The target was a response regulatory domain-containing protein from Mesangiospermae.

Target sequence: MGSGGFSSGSSSMASLMENGDHVPHVLAVDDNIIDRKLIEKLLQKSSCKVTTAENGPRALEFLGLGDHDRLNSLEGNISKVNLIITDYCMPGMTGYDLLKKIKESSVMKEVPVVIMSSENVPTRINKCLEEGAQMFMLKPLKQSDIKRLRCHLVNSRG

Starting minibinder sequence: MSEEEEIVSFFEKEMKKPGRVLRYVYRDPDNPNIRYEYKLEGGELWRIIDEGGKVTEEKITAREFAESILFAERQDYELIREQ

In silico complex, binder last:
Amino acid sequence: MGSGGFSSGSSSMASLMENGDHVPHVLAVDDNIIDRKLIEKLLQKSSCKVTTAENGPRALEFLGLGDHDRLNSLEGNISKVNLIITDYCMPGMTGYDLLKKIKESSVMKEVPVVIMSSENVPTRINKCLEEGAQMFMLKPLKQSDIKRLRCHLVNSRG
Amino acid sequence: MSEEEEIVSFFEKEMKKPGRVLRYVYRDPDNPNIRYEYKLEGGELWRIIDEGGKVTEEKITAREFAESILFAERQDYELIREQ
């Protein structure tokens, strides 16, 4: 009973709103516009709400972890992200660097982070997993990869 | 700016990186025997069309590259992962 006394019979509007608000929210980070558009489309087809970012700094700003943001911004953006997926090779701040920043946050460290890359480089994969990445995926992603991502969203909520 | 300009700008930067290879393969679901490959290789952008085994390969401009990608996306061509 959040925003008031919507007291009604056996089939309430609040029940409908709860079902409609139960859409997982994914932050997708990739400096390559082609890959970014593909992942957005695939995620939307799997009933996810998607926010995209062109680089690590923009992603951190969205998460409230930017250099000029006050620590742990109280905005709902932090609490609204259920999964972060990021490309590894990005100029300036790699996906690994972004992963480290996220895992340093007491609020965001619990959000699953998935790394994607065009290259299958074992040392790179191992470093990401050791730093707490949920999984590593090879680009371009397919719908089956998105199904695997969704399984982790359900499990992590559960 | 525009999606086209962003794609052009991205690939123009990638073309300057030594040894950079990026490759995108699309398939029209209505004509699955035709494959459209767009790649950065050797500092150049290439369009490779395979029509049932007949292959045409040509260098293209960054603008042509961007236009081709955007067209494939708007037509919902399938981006394929090559083994």

All structures, and all effects on binding judged from their interfaces, were computed rather than measured.

The F10R candidate's affinity for the target was estimated to be far lower than that of the starting design. F10, in the binder's first helix, had rested against target N32, whereas the arginine variant could not be placed on the target with confidence. A flexible, charged side chain was presumably a poor substitute for a flat ring lying against the target's loop. The starting sequence remained the working design.

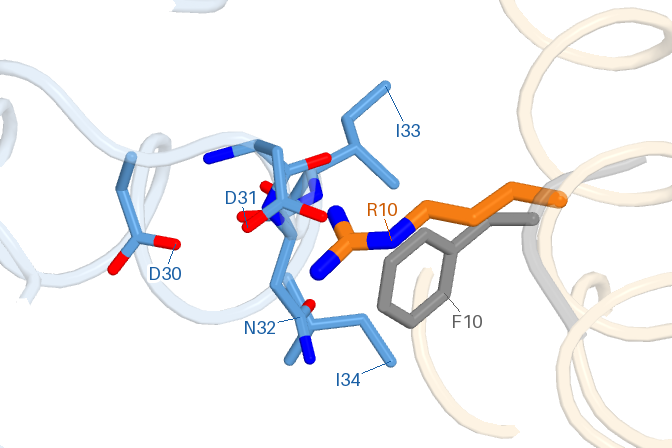
F10R overlaid on the working design's pose near target D30, D31, N32, I33 and I34, with the old side chain in gray, the new one in orange and target residues in blue. Dashes in these pictures mark polar contacts in a single prediction; the discussion ignores those that don't recur across predictions.

The binder was next modified through E6D, and its predicted affinity fell sharply. E6, also in the first helix, had packed against target I33, and no reliable binding mode emerged with aspartate. Since the charge was preserved, the likelier causes were the shorter reach of aspartate and its weaker tendency to form a helix. The mutation was not kept.

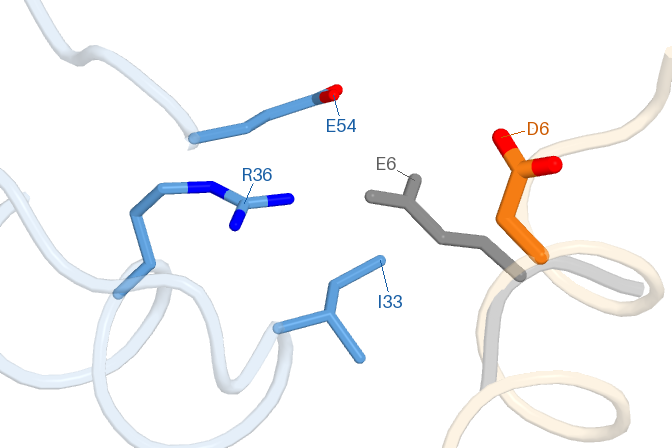
E6D superimposed on the working design's pose, with target I33, R36 and E54.

When I69H was evaluated, the result was a looser predicted binder than the working design. I69, in the binder's second helix, had made a hydrophobic contact with target I34, while the histidine candidate's position on the target was uncertain. A polar imidazole ring probably suited this aliphatic partner less well, and isoleucine was retained.

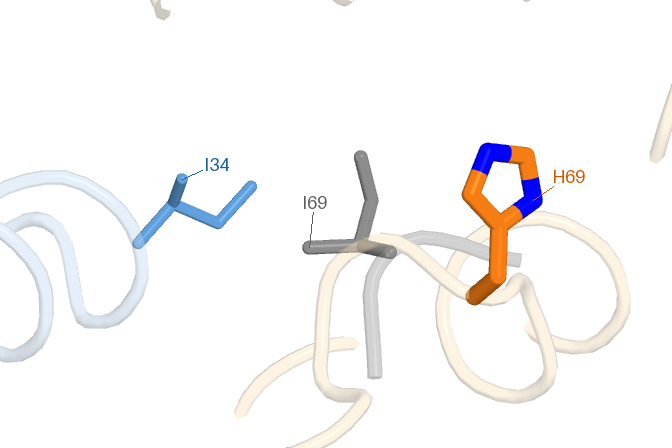
I69H laid onto the working design's pose beside target I34.

What L79K did to computed binding, relative to the working design, was to reduce it greatly. L79 lay in a binder loop and leaned on target P140, and with lysine the prediction settled on no dependable complex. The proline ring offers a nonpolar surface that a branched leucine can cover, so a charge here may have been costly to remove from water. Leucine stayed in place.

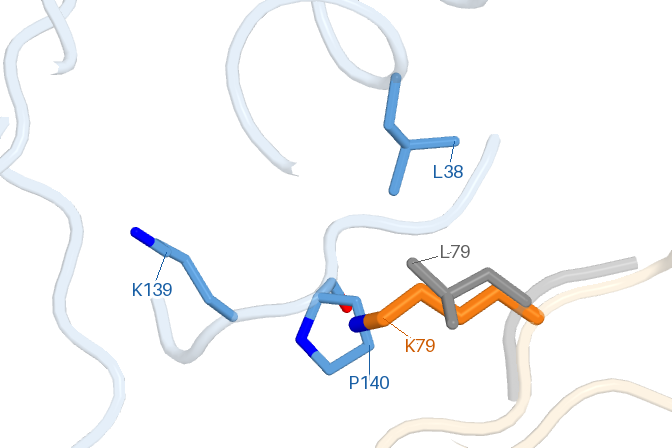
L79K overlaid on the working design's pose, with target L38, K139 and P140.

According to the model, L79P likely diminished binding. The penalty was smaller than with lysine, although this candidate also lacked a trustworthy pose. Proline is uncharged, but it may have been too short to reproduce leucine's contact with target P140, or it may have constrained the binder's loop unfavorably. The working design was unchanged.

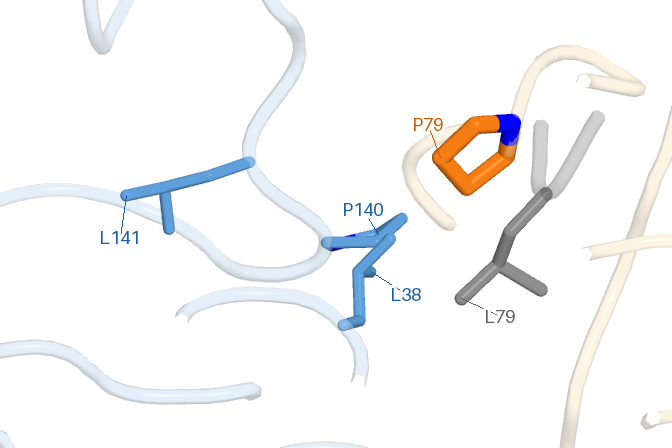
L79P shown with target L38, P140 and L141.

Predicted affinity after Y24S was greatly reduced. Y24, on the binder's first strand, had hydrogen-bonded to target N32 and packed against target I34, and the serine candidate yielded no convincing arrangement on the target. Serine retains a hydroxyl but holds it close to the backbone, probably out of reach of N32, and it has no ring to lay against I34. The mutation was set aside.

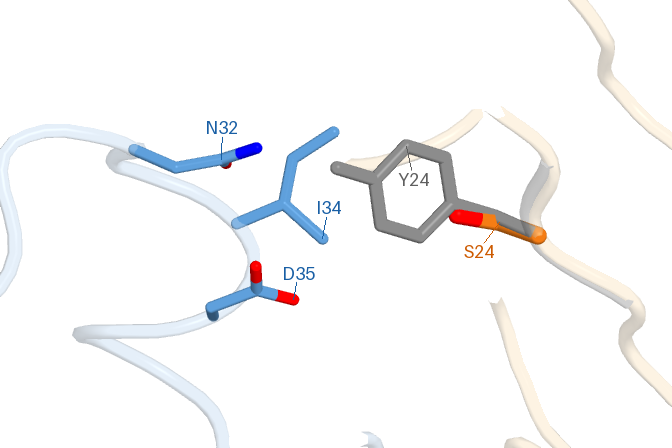
S24 of the Y24S candidate placed on the working design's pose, with target N32, I34 and D35.

The Y24L candidate's affinity was estimated to be far below that of the working design. Leucine could in principle have offered a hydrophobic surface to target I34, though it could not replace the hydrogen bond to target N32, and no bound geometry was predicted with confidence. Hydrophobicity alone therefore seemed insufficient at this position, and tyrosine was kept.

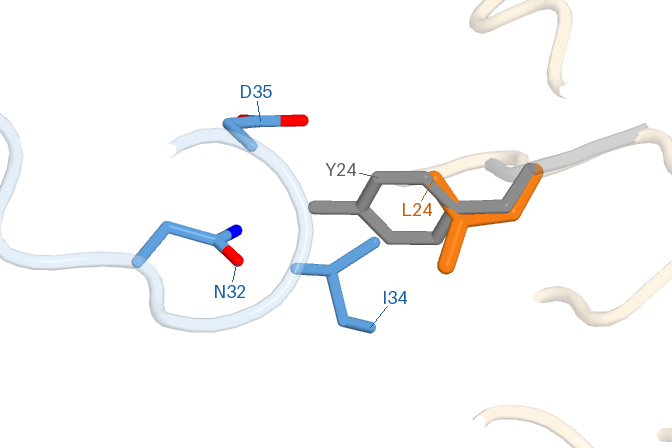
Y24L superimposed on the working design's pose near target N32, I34 and D35.

With F10V introduced into the binder, modelled affinity fell steeply. The valine candidate could not be reliably positioned, so it was unclear whether anything replaced the contact between F10 and target N32. Because valine is neutral, the earlier result with arginine was hard to blame on charge alone. Loss of the broad aromatic ring would account for both, and valine's poor helix propensity may have added to the cost. F10 was retained.

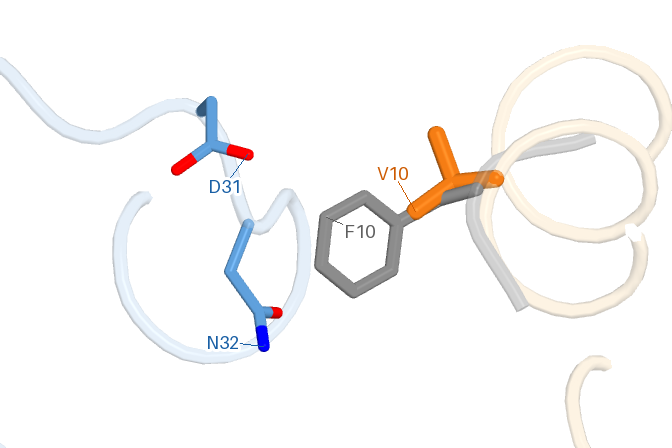
F10V laid onto the working design's pose, with target D31 and N32.

Evaluation of I80L gave a candidate predicted to bind about as tightly as the working design. I80, in a binder loop, only grazed target P140, and leucine did the same. Exchanging similar hydrophobic side chains at the margin of the site apparently mattered little, and the mutation was not carried forward.

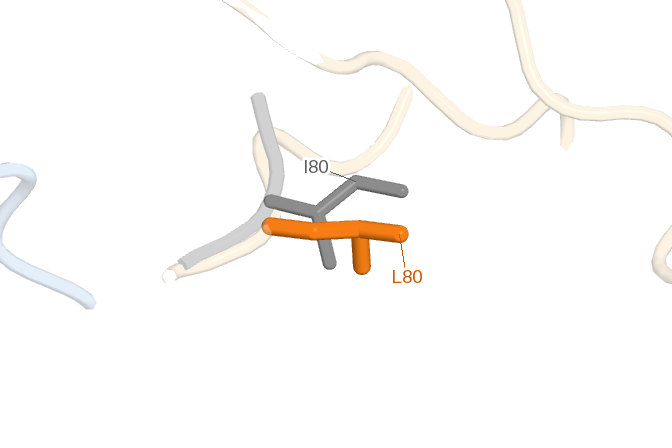
I80L in close-up, with no target residue near enough to be drawn.

The effect of Y24Q on predicted binding was to weaken it severely. Glutamine can donate and accept hydrogen bonds, yet no credible complex was obtained in which it took over the contacts of Y24 with target N32 and I34. Small polar, aliphatic and longer polar replacements had now all fared badly, which suggested that the size and rigidity of the aromatic ring were important. The working design again kept its tyrosine.

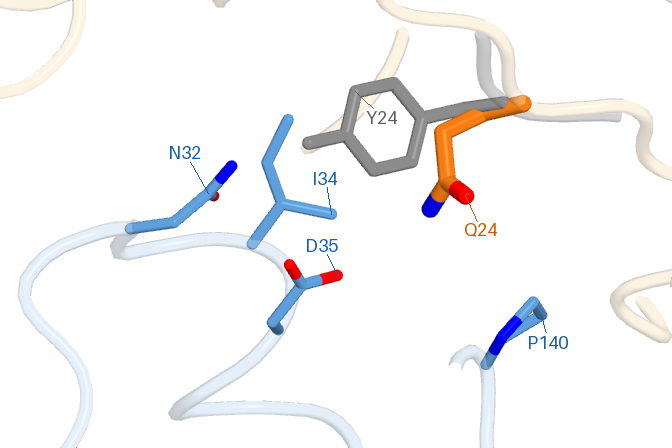
Y24Q overlaid on the working design's pose, with target N32, I34, D35 and P140.

By the model's account, E73M likely enhanced binding by a large margin. E73, in the binder's second helix, had formed a salt bridge with target K37 and a backbone hydrogen bond to target K41. Methionine preserved the hydrogen bond and packed against K37 in place of the salt bridge, while binder D76 gained a salt bridge with target K45.

Lysine carries a long hydrocarbon stem beneath its charge, and covering that stem may have been worth more than an ion pair, particularly as binder E3 already offered K37 an acidic partner. The new D76 interaction may also have contributed. The E73M candidate became the working design.

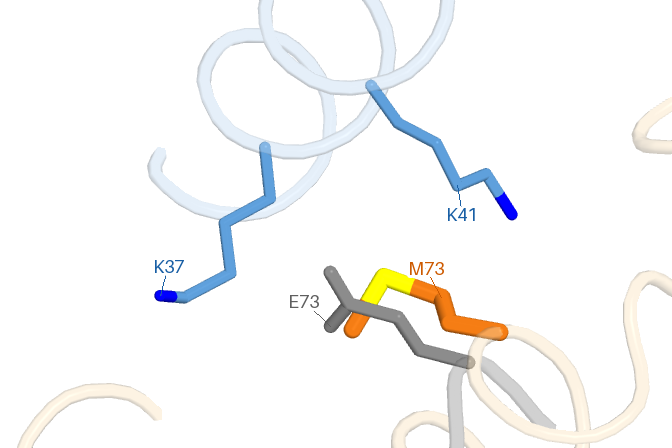
E73M shown with target K37 and K41.

Computed affinity after Y24F was reduced relative to the new working design. Phenylalanine packed against target N32 and I34 but could not make tyrosine's hydrogen bond to N32. Elsewhere, binder I7 came into contact with target K37, and binder E6 lost its packing on target I33. The decline was milder than those seen with serine, leucine and glutamine in the starting design, consistent with the ring doing much of the work and the hydroxyl adding to it. The mutation was not adopted.

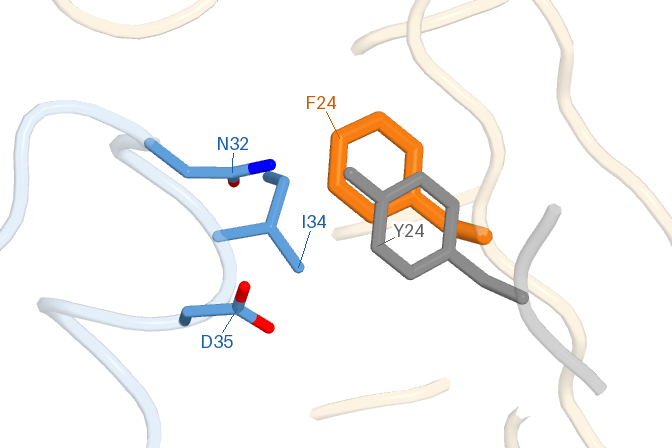
Y24F shown with target N32, I34 and D35.

The F10A candidate's affinity was estimated to be much lower than that of the working design. In that design F10 lay against both N32 and I33 of the target, whereas alanine reached only I33, and the binder shifted on the target. Binder Y24 gained a hydrogen bond to target D35 and binder M73 met target L38, while binder E6 parted from I33. The new contacts evidently did not compensate. As with arginine and valine, the result pointed to a need for the phenyl ring, which was retained.

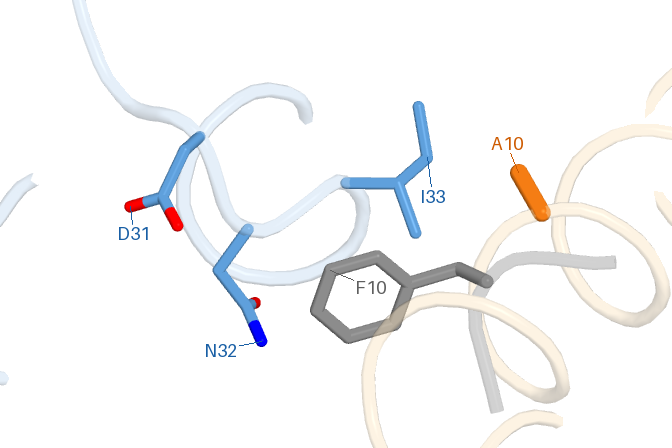
F10A shown with target D31, N32 and I33.

The binder was then altered through E3Q, and its expected affinity fell. E3, in the first helix, had both packed against target K37 and formed a salt bridge with it. Glutamine kept only the packing, and binder M73 gained a contact with target I34. Since the two side chains are nearly the same size, the lost charge was the most plausible cause, perhaps the more so because position 73 was no longer acidic. Glutamate was kept.

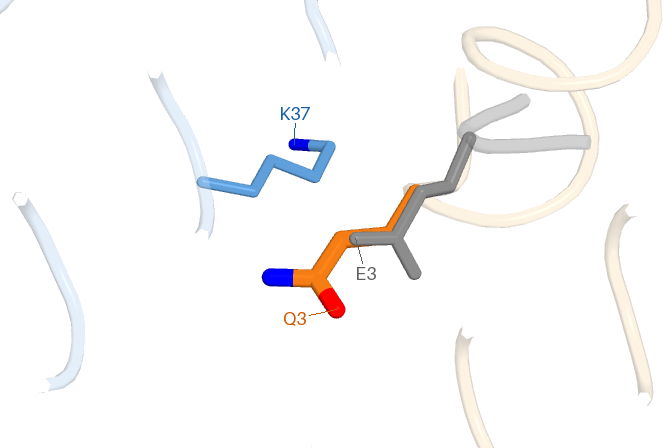
E3Q shown with target K37.

When F11L was evaluated, the result was a tighter predicted binder than the working design. F11, in the binder's first helix, had packed against target I34, which leucine merely brushed. Around it, binder F10 gained packing on I34, and binder Y24 gained a hydrogen bond to target D35 and a contact with target L38. Binder I7 lost its contact with target I33, as did binder I69 with target I34.

The contacts of residue 11 itself did not explain the improvement. One possibility was that the smaller side chain allowed F10 and Y24 to settle more closely against the target's helix. The mutation was carried forward.

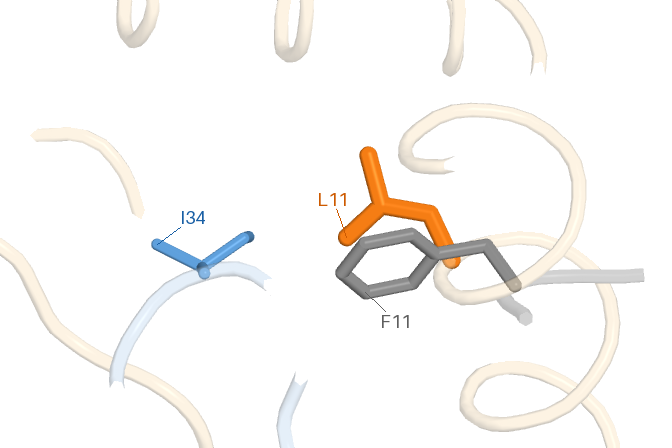
F11L shown with target I34.

The best design overall thus combined E73M and F11L. Its interface was modelled with confidence, and it was predicted to bind far better than the starting design.

Final sequence: MSEEEEIVSFLEKEMKKPGRVLRYVYRDPDNPNIRYEYKLEGGELWRIIDEGGKVTEEKITAREFAESILFAMRQDYELIREQ

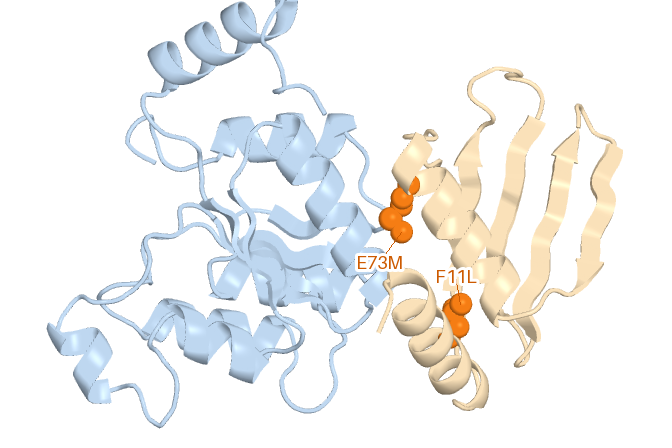
The whole final complex, with the target in pale blue, the binder in pale orange and the side chains changed by F11L and E73M as orange spheres.

Taken together, the predictions favored a binder that presented aromatic side chains to target N32 and the helix following it. Position 10 was best served by phenylalanine, which in the final design covered target N32, I33 and I34. Position 24 was best served by tyrosine, which hydrogen-bonded to target N32 and D35 while packing against I34, D35 and L38. Leucine was preferred to phenylalanine at position 11, so an aromatic ring was not an advantage everywhere on this patch.

Around target K37, the favored arrangement combined charge with nonpolar packing. Binder E3 and E6 supplied salt bridges, with E6 also resting on target I33, while I7 and M73 packed against the lysine and reached target I34 and L38, respectively. In the binder's loops, leucine was the preferred residue at position 79, against target L38 and P140. Binder D76 paired with target K45, and binder R81 paired with target D145 and hydrogen-bonded to the backbone of target L138 and P140, although the roles of I7, D76 and R81 were not tested by mutation.

The predictions argued against removing the ring at binder position 10 or 24, dropping the hydroxyl of Y24, shortening E6 or neutralizing E3. They also disfavored lysine or proline at position 79 and, at least in the starting design, histidine at position 69. Finally, they did not favor acidic residues at every position facing target K37: with glutamate held at position 3, methionine served far better than glutamate at position 73.